Biochemist: The target is HNS binding protein: MAITKRVRVTFDSKFVASTDDINEFTKVLVGYSKRFMAGDNTLKGDEMALAEMAAKEGVEAAVALSIKMAYSKAIKSELSDDYVTVSNIRVEIKQ

The starting antibody Fv is: VH: QVQLVQSGAEVKKPGASVKVSCKAFGYTSTNDVAHWVRQAPGQGLEWVGWIFMDNGMTRYAQKFQGRVTMTRDTSISTAYMELSRLRSDDTAVYYCARYYIGFPGLEGEYWGQGTMVTVSS VL: DIQMTQSPSSVSASVGDRVTIACQASQSIDDDLNWYQQRPGKAPQLLIYKADSLDSGVPSRFSGSGSGTDFTLTINSLQPEDFATYYCQQYYRVPRTFGGGTKLEIK

Folding the sequences together gives this model.
Amino acid sequence: MAITKRVRVTFDSKFVASTDDINEFTKVLVGYSKRFMAGDNTLKGDEMALAEMAAKEGVEAAVALSIKMAYSKAIKSELSDDYVTVSNIRVEIKQ
Amino acid sequence: QVQLVQSGAEVKKPGASVKVSCKAFGYTSTNDVAHWVRQAPGQGLEWVGWIFMDNGMTRYAQKFQGRVTMTRDTSISTAYMELSRLRSDDTAVYYCARYYIGFPGLEGEYWGQGTMVTVSS
Amino acid sequence: DIQMTQSPSSVSASVGDRVTIACQASQSIDDDLNWYQQRPGKAPQLLIYKADSLDSGVPSRFSGSGSGTDFTLTINSLQPEDFATYYCQQYYRVPRTFGGGTKLEIK
Repeated sequence: MAITKRVRVTFDSKFVASTDDINEFTKVLVGYSKRFMAGDNTLKGDEMALAEMAAKEGVEAAVALSIKMAYSKAIKSELSDDYVTVSNIRVEIKQ
Repeated sequence: QVQLVQSGAEVKKPGASVKVSCKAFGYTSTNDVAHWVRQAPGQGLEWVGWIFMDNGMTRYAQKFQGRVTMTRDTSISTAYMELSRLRSDDTAVYYCARYYIGFPGLEGEYWGQGTMVTVSS
Repeated sequence: DIQMTQSPSSVSASVGDRVTIACQASQSIDDDLNWYQQRPGKAPQLLIYKADSLDSGVPSRFSGSGSGTDFTLTINSLQPEDFATYYCQQYYRVPRTFGGGTKLEIK
């Protein structure tokens, strides 16, 4: 007899990035934009989303989006197992 | 830039325990997952488990559940793996691999040099 | 657990050859697959992540493809430094599992 239950889990985490990390990320974002304008068909959706966010809302918004993306990927891969499928991941940035 | 240095080789008798360390240099963030992977002589790679440096959360492969404990000391950027009730088939090189969760272009996977653990009578 | 099956277990090839290595997952892992190179006496090094993305500093003669259950690593124009053992690894879910490895030897 099989049992399926829906579970919600919430936890806090601290993300730390230096000024140098932010500066290097900005260079990466510029690179994505250059590849897009050059018609690079290998540019992935996440890379596009980050470049667009930076262009429309600024680097700080792109940083926040990148953090959400990084945590979502890590949570999915590191917590999923034979019994648990992790889905509907929501990451909130708090001040 | 980032370098992982593991503790030195160990020779143990069956039934003993071993604790291997993995210290990061050139990076002090806790935004990484430390994976432990072992390789018996002449064999392939086997995942042992991971620890999240931020909060100490762990996941272990079923094979090691009950015999492995992973801990960390964030003040010295060091991850630890302790394996107890050693037996001869635990003889292997134990690697730490640390994956830094972060921005694209700054994400990276780094491997320690490996620690040989020999279990013999 | 997701079983990863690699083929072949060994390959003999010459400098300049093109080599392909296959990796099959026992169930879909989307594109959550890494390829590693391990030279004798050294730690593994990441070559390709997310099935087809080259890690920083990896020569363009390496490429990866596939999604779901079937994946391929291709090495074009083999160089002397490419003779090593290659492993695939899924990171779709815990436990992370490796293929059995493919030893690439000089002919």

Structural biologist: Every structure and effect here is a computed prediction, with nothing measured in a lab.

Biochemist: Numbering each chain sequentially, with target residues unprefixed, what about I to Q at position H:101, P to L at H:104 and R to E at L:96?

Structural biologist: H:I101 grazes F15, A70 and A74, H:P104 rests against F25, L50 and S66, and L:R96 salt-bridges E78. Predicted binding is sharply reduced, with no reliable pose. Glutamate facing E78 may be repelled.

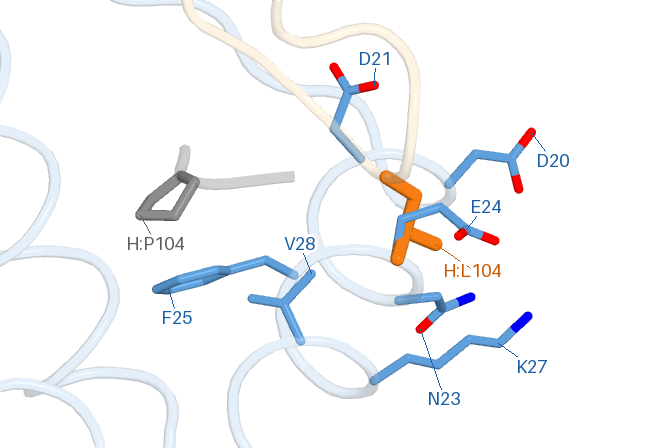
P to L at H:104, overlaid on the earlier pose near E24 and F25, with the old side chain gray, the new orange and target residues blue. Throughout, dashed lines are the polar contacts of just the one model drawn; some don't hold up in repeat predictions, and the text doesn't count them.

Biochemist: And P to L at position H:104 with L to P at H:106?

Structural biologist: In this CDR-H3 loop, H:P104 meets F25, L50 and S66, while H:L106 meets D21 and E24. The pair is predicted to boost binding and becomes the current lead. H:L104 contacts F25, its backbone hydrogen-bonding to K73, and H:P106 contacts A74. H:H35 and H:Y99 gain hydrogen bonds to E78, and H:I101 reaches Y71. Moving the proline may reseat the loop.

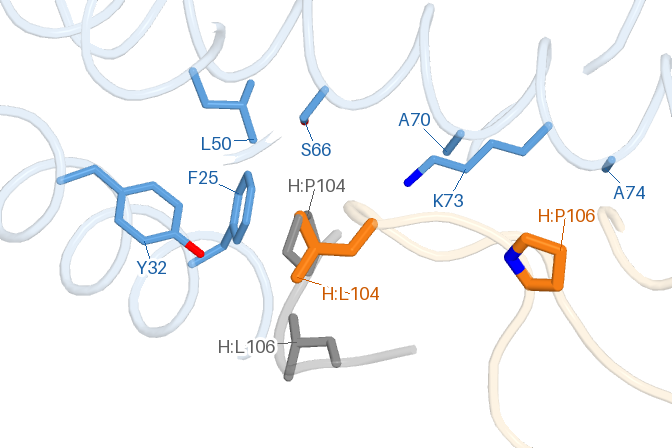
P to L at H:104 and L to P at H:106, near F25, K73 and A74.

Biochemist: What about F to I at position H:52 and R to I at L:93?

Structural biologist: H:F52 lies against S13, and L:R93 against S80 and D81. Predicted binding is greatly reduced. No dependable pose emerges, but isoleucine may suit that acidic loop poorly.

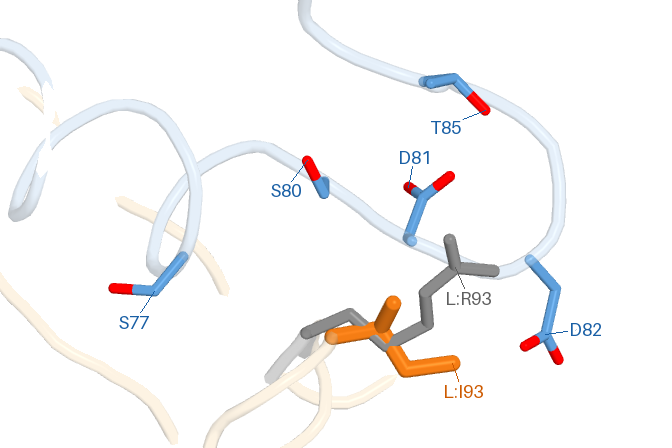
R to I at L:93, overlaid on the earlier pose near S80 and D81.

Biochemist: N to D at position H:55, L to Y at H:104 and Y to W at L:92?

Structural biologist: H:N55 hydrogen-bonds to D12's backbone, H:L104 engages F25 and K73, and L:Y92 brushes K76 and S77. These edits are predicted to diminish binding severely. Placement is uncertain, though aspartate near D12 could be repelled.

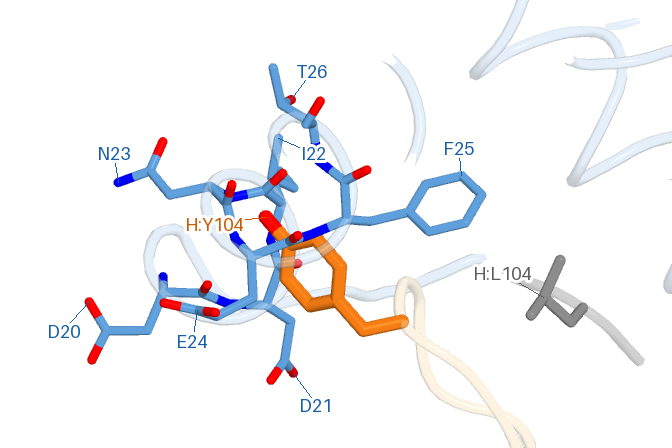
L to Y at H:104, overlaid on the earlier pose near D21 and F25.

Biochemist: How about I to L at position H:101, G to Y at H:102 and R to Q at L:93?

Structural biologist: H:I101 nestles against A70, Y71 and A74, H:G102 skims F15 and A70, and L:R93 meets S80 and D81. Predicted binding is much reduced, without a trustworthy pose. Tyrosine may not fit where glycine sits.

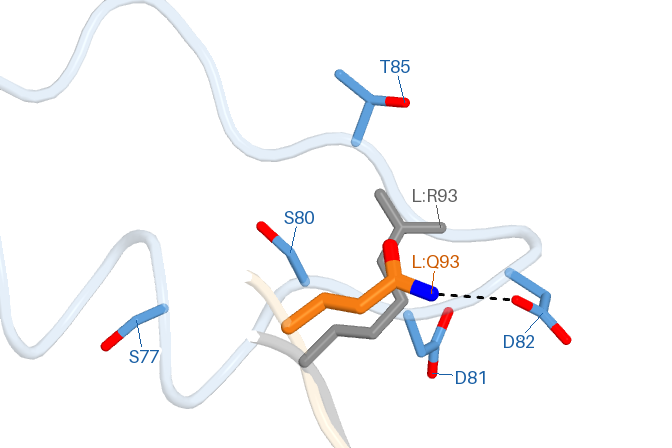
R to Q at L:93, near S80 and D81.

Biochemist: S to M at position H:29, N to D at H:55 and I to V at H:101?

Structural biologist: H:S29 grazes V16, H:N55 bonds to D12's backbone, and H:I101 covers A70, Y71 and A74. The variant is predicted to diminish binding greatly. Its pose is unresolved, but the shorter valine might cover that helix less well.

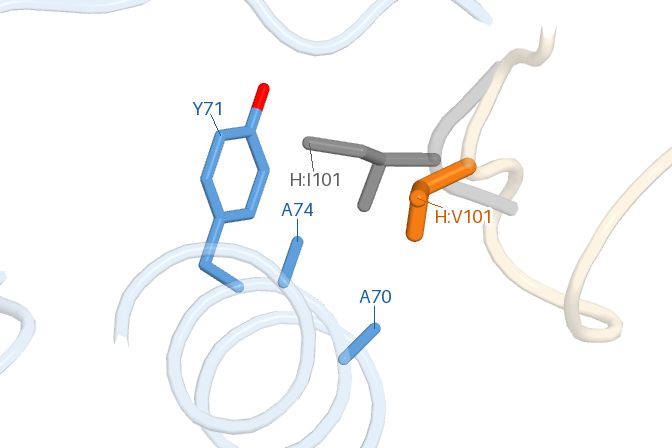
I to V at H:101, overlaid on the earlier pose near A70, Y71 and A74.

Biochemist: What of F to I at position H:52, Y to H at L:91 and R to N at L:93?

Structural biologist: H:F52 contacts S13, L:Y91 brushes S77, and L:R93 contacts S80 and D81. Predicted binding is steeply reduced, with no convincing placement. H:F52 and L:R93 are again replaced together, so either could matter.

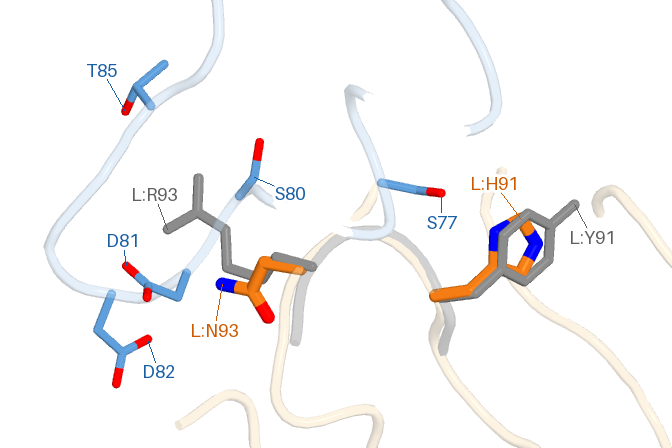
R to N at L:93 and Y to H at L:91, overlaid on the earlier pose near S77 and D81.

Biochemist: A to V at position H:34, M to F at H:57 and Y to R at H:100?

Structural biologist: Only H:M57 has steady contacts, with F11 and L79. Predicted binding is improved, making this the current lead. H:V34 and H:F57 make no lasting contact, and H:R100 just reaches D21. Charge attraction may help, but the contacts don't explain the gain.

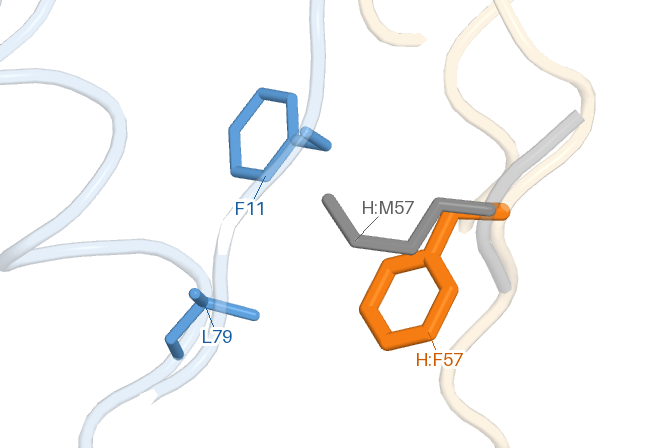
M to F at H:57, near F11 and L79.

Biochemist: And F to I at position H:52, R to Y at L:93 and R to S at L:96?

Structural biologist: H:F52 meets S13, L:R93 lies along S80 and D81 and now salt-bridges D82, and L:R96 pairs with E78. Together the edits are predicted to diminish binding sharply. No pose is reliable, plausibly because two target acids lose their partners.

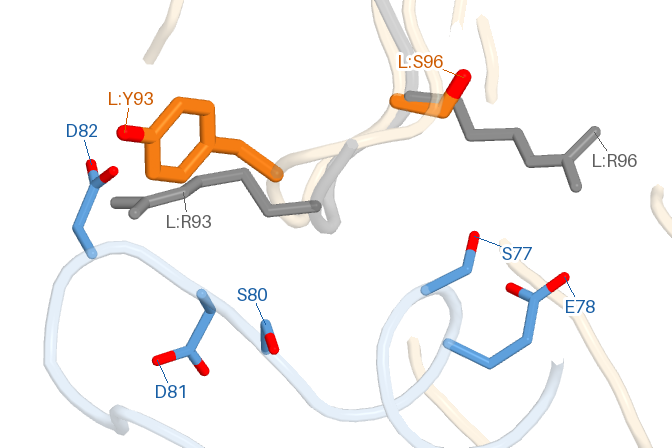
R to Y at L:93 and R to S at L:96, overlaid on the earlier pose near E78 and D82.

Biochemist: N to L at position H:55, R to F at H:100 and R to G at L:93?

Structural biologist: H:N55 skims F11 and D12, H:R100 grazes D21, and L:R93 engages S80 through D82. Predicted binding is heavily reduced, and placement is unclear. Removing both arginines probably weakens attraction to this acidic surface.

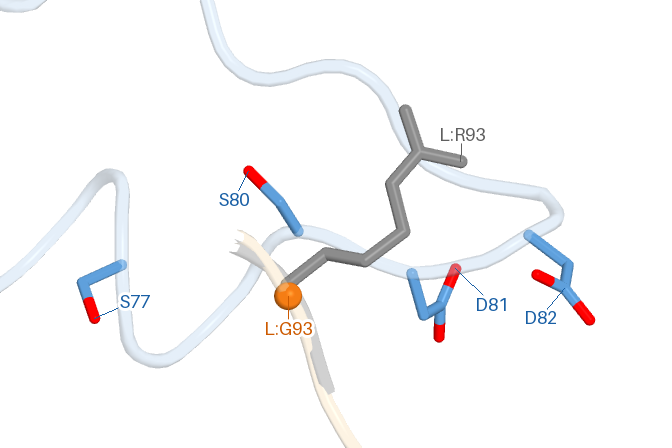
R to G at L:93, near D81 and D82.

Biochemist: What about H to K at position H:35 and V to E at L:94?

Structural biologist: H:H35 hydrogen-bonds to E78, while L:V94 contacts E78 and D81 and pairs backbones with S80. Predicted binding is far lower, with no credible pose. Lysine may misfit beside E78, and glutamate adds negative charge among acids.

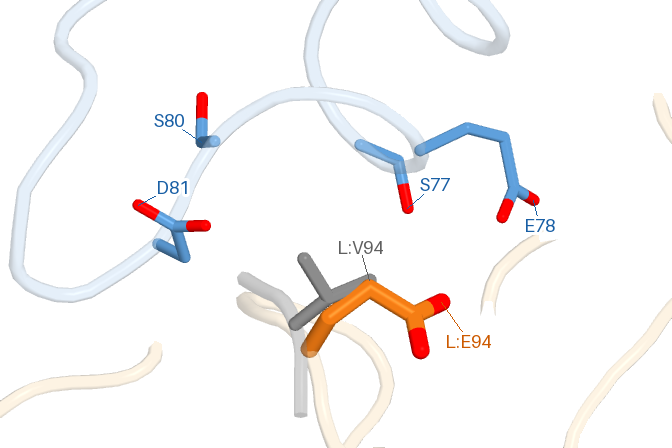
V to E at L:94, near E78 and D81.

Biochemist: L to K at position H:104 and V to K at L:94?

Structural biologist: H:L104 engages F25 and K73, and L:V94 meets E78, S80 and D81. The pair is predicted to diminish binding greatly. H:K104 keeps F25 but loses the K73 bond. L:K94 salt-bridges E78 and bonds to S77's backbone, and H:F103's backbone bonds to S66, yet H:W50 loses its E78 hydrogen bond. The new bonds may not repay the cost of partly burying charges.

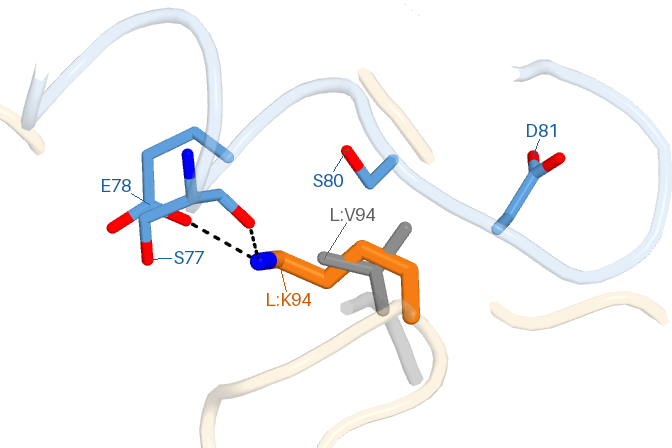
V to K at L:94, near S77 and E78.

Biochemist: How about N to G at position H:31 and Y to I at L:91?

Structural biologist: H:N31 lightly touches S13 through F15 and Y71, and L:Y91 brushes S77. Predicted binding is strongly reduced. H:G31 still grazes K14 and Y71, and L:I91 grazes S77. Such small contact changes leave the drop unexplained.

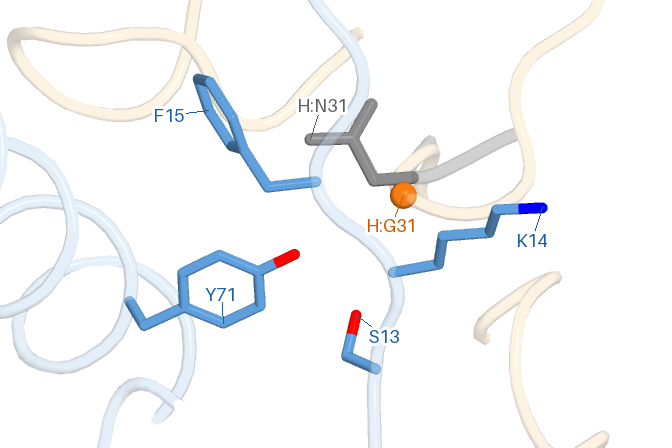
N to G at H:31, near K14, F15 and Y71.

Biochemist: S to F at position H:29, P to L at H:106 and R to G at L:93?

Structural biologist: Neither heavy-chain residue has steady contacts in the current lead, while L:R93 engages S80 through D82. Predicted binding is sharply reduced. H:F29 and H:L106 remain disengaged, and L:G93 only skims S77 and S80. Hydrogen bonds appear to E78 and S66, but losing the D82 salt bridge and H:L104's K73 bond may outweigh them.

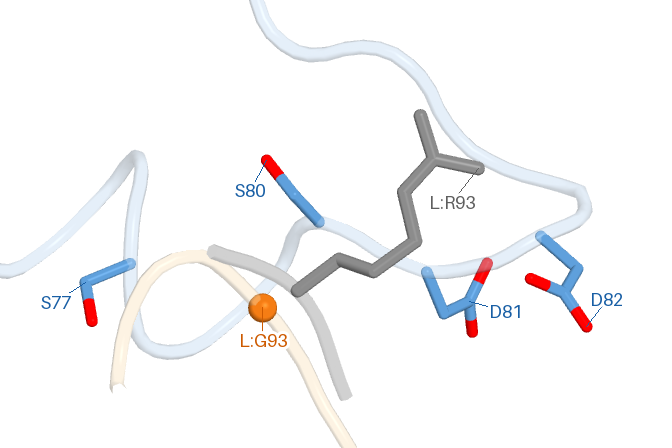
R to G at L:93, near S77, S80 and D82.

Biochemist: D to H at position H:54, D to Y at L:32 and Y to L at L:92?

Structural biologist: H:D54 hydrogen-bonds to S13 and K14's backbone, L:D32 has no steady partner, and L:Y92 brushes K76, S77 and S80. This set is predicted to diminish binding severely. Both light-chain positions keep their contact pattern, while H:H54 touches S13 and K14 without either hydrogen bond, a likely cost.

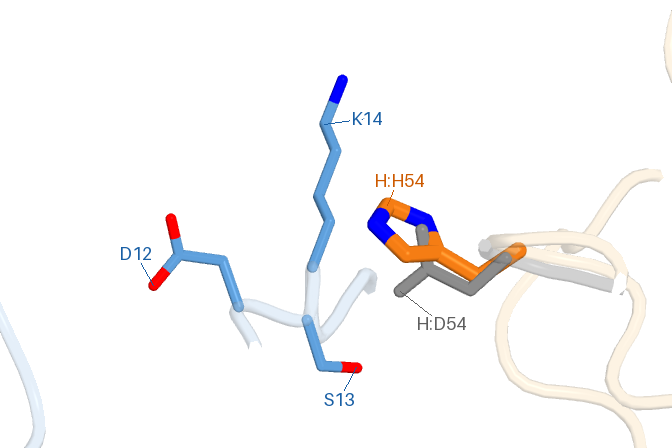
D to H at H:54, near S13 and K14.

Biochemist: And N to M at position H:55, Y to A at H:99 and G to I at H:102?

Structural biologist: H:N55 grazes F11 and D12, H:Y99 hydrogen-bonds to E78, and H:G102 skims F15 and A70. Predicted binding is greatly reduced, leaving no dependable pose. Alanine lacks the bonding hydroxyl, and isoleucine may crowd the loop.

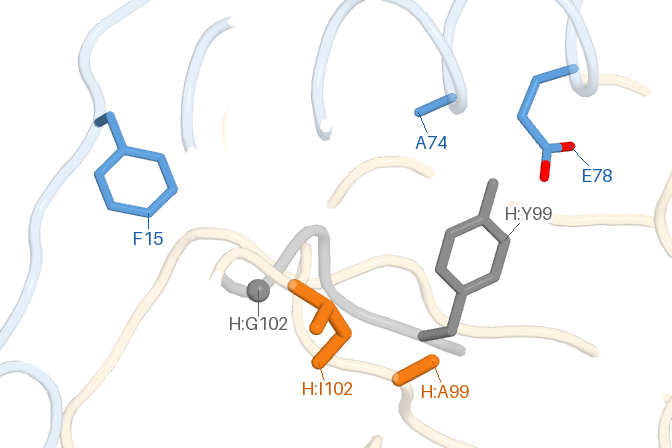
G to I at H:102 and Y to A at H:99, near F15, A74 and E78.

Biochemist: F to T at position H:52, N to K at H:55 and I to M at H:101?

Structural biologist: H:F52 meets S13, H:N55 brushes F11 and D12, and H:I101 covers A70, Y71 and A74. Predicted binding is much reduced. With the pose uncertain, disrupted packing is only a guess.

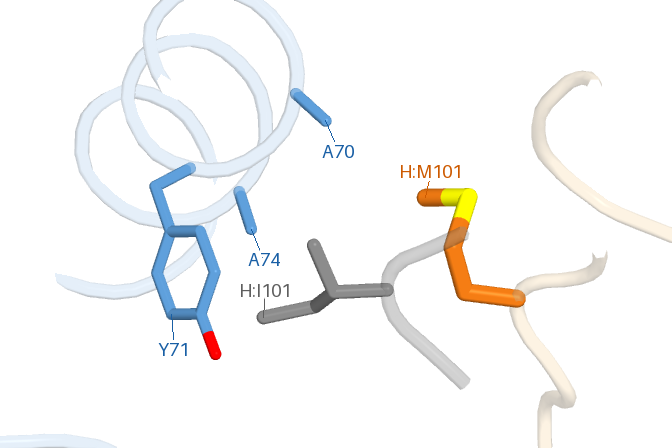
I to M at H:101, overlaid on the earlier pose near A70, Y71 and A74.

Biochemist: T to D at position H:28, F to L at H:103 and G to P at H:108?

Structural biologist: Only H:F103 has steady contacts, among F15, A17, D21, I22, F25, V63 and I67. The variant is predicted to boost binding and becomes the current lead. H:L103 keeps all but V63, and its backbone bonds to S66. H:L104 gains V28 but loses its K73 bond, H:D28 grazes V16, and H:P108 has no steady partner. Leucine may settle better, or proline may stiffen the loop.

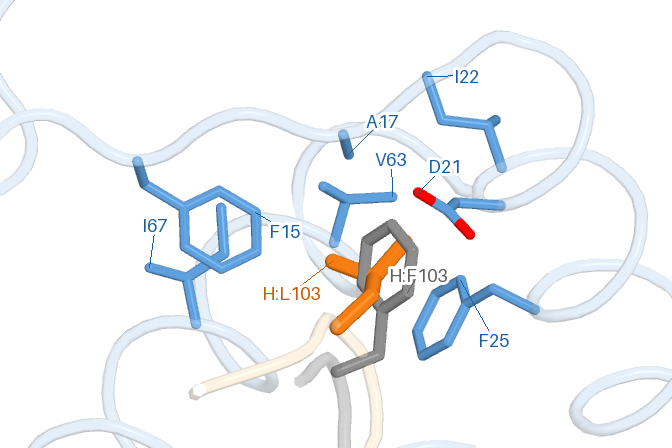
F to L at H:103, near F15, I22, F25 and I67.

Biochemist: Which design is best overall?

Structural biologist: That one, with predicted binding greatly improved over the start and a moderately confident interface: VH: QVQLVQSGAEVKKPGASVKVSCKAFGYDSTNDVVHWVRQAPGQGLEWVGWIFMDNGFTRYAQKFQGRVTMTRDTSISTAYMELSRLRSDDTAVYYCARYRIGLLGPEPEYWGQGTMVTVSS VL: DIQMTQSPSSVSASVGDRVTIACQASQSIDDDLNWYQQRPGKAPQLLIYKADSLDSGVPSRFSGSGSGTDFTLTINSLQPEDFATYYCQQYYRVPRTFGGGTKLEIK

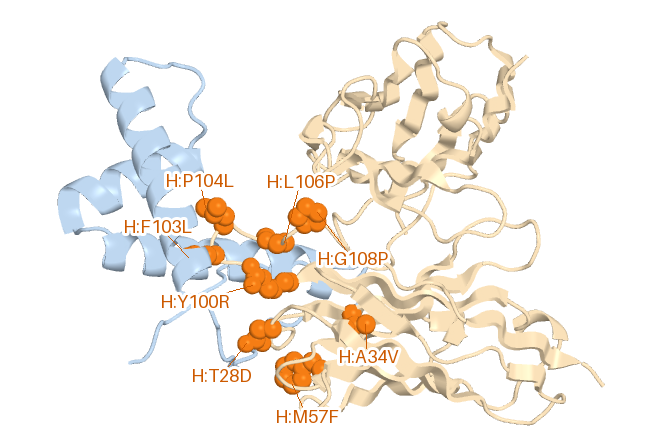
The final complex, target pale blue and binder pale orange, with side chains differing from the start as orange spheres.

Biochemist: So what does this target want?

Structural biologist: The predictions favor a hydrophobic CDR-H3 tip: H:I101 against A70, Y71 and A74, H:L103 among F15, I22, F25 and I67, and H:L104 on F25 and V28, with glycine at H:102 and proline at H:106.

They also favor surrounding E78 with hydrogen-bond donors H:H35, H:W50 and H:Y99, plus L:R96 and compact L:V94. Arginines at H:59, H:100 and L:93 pair with D81, D21 and D82, while polar H:N31 and H:D54 bond to the loop around K14.

They disfavor removing those light-chain arginines or polar partners, enlarging H:102, replacing H:F52 or H:I101, and putting either charge at L:94. Since every variant combines edits, each single-position preference remains an inference.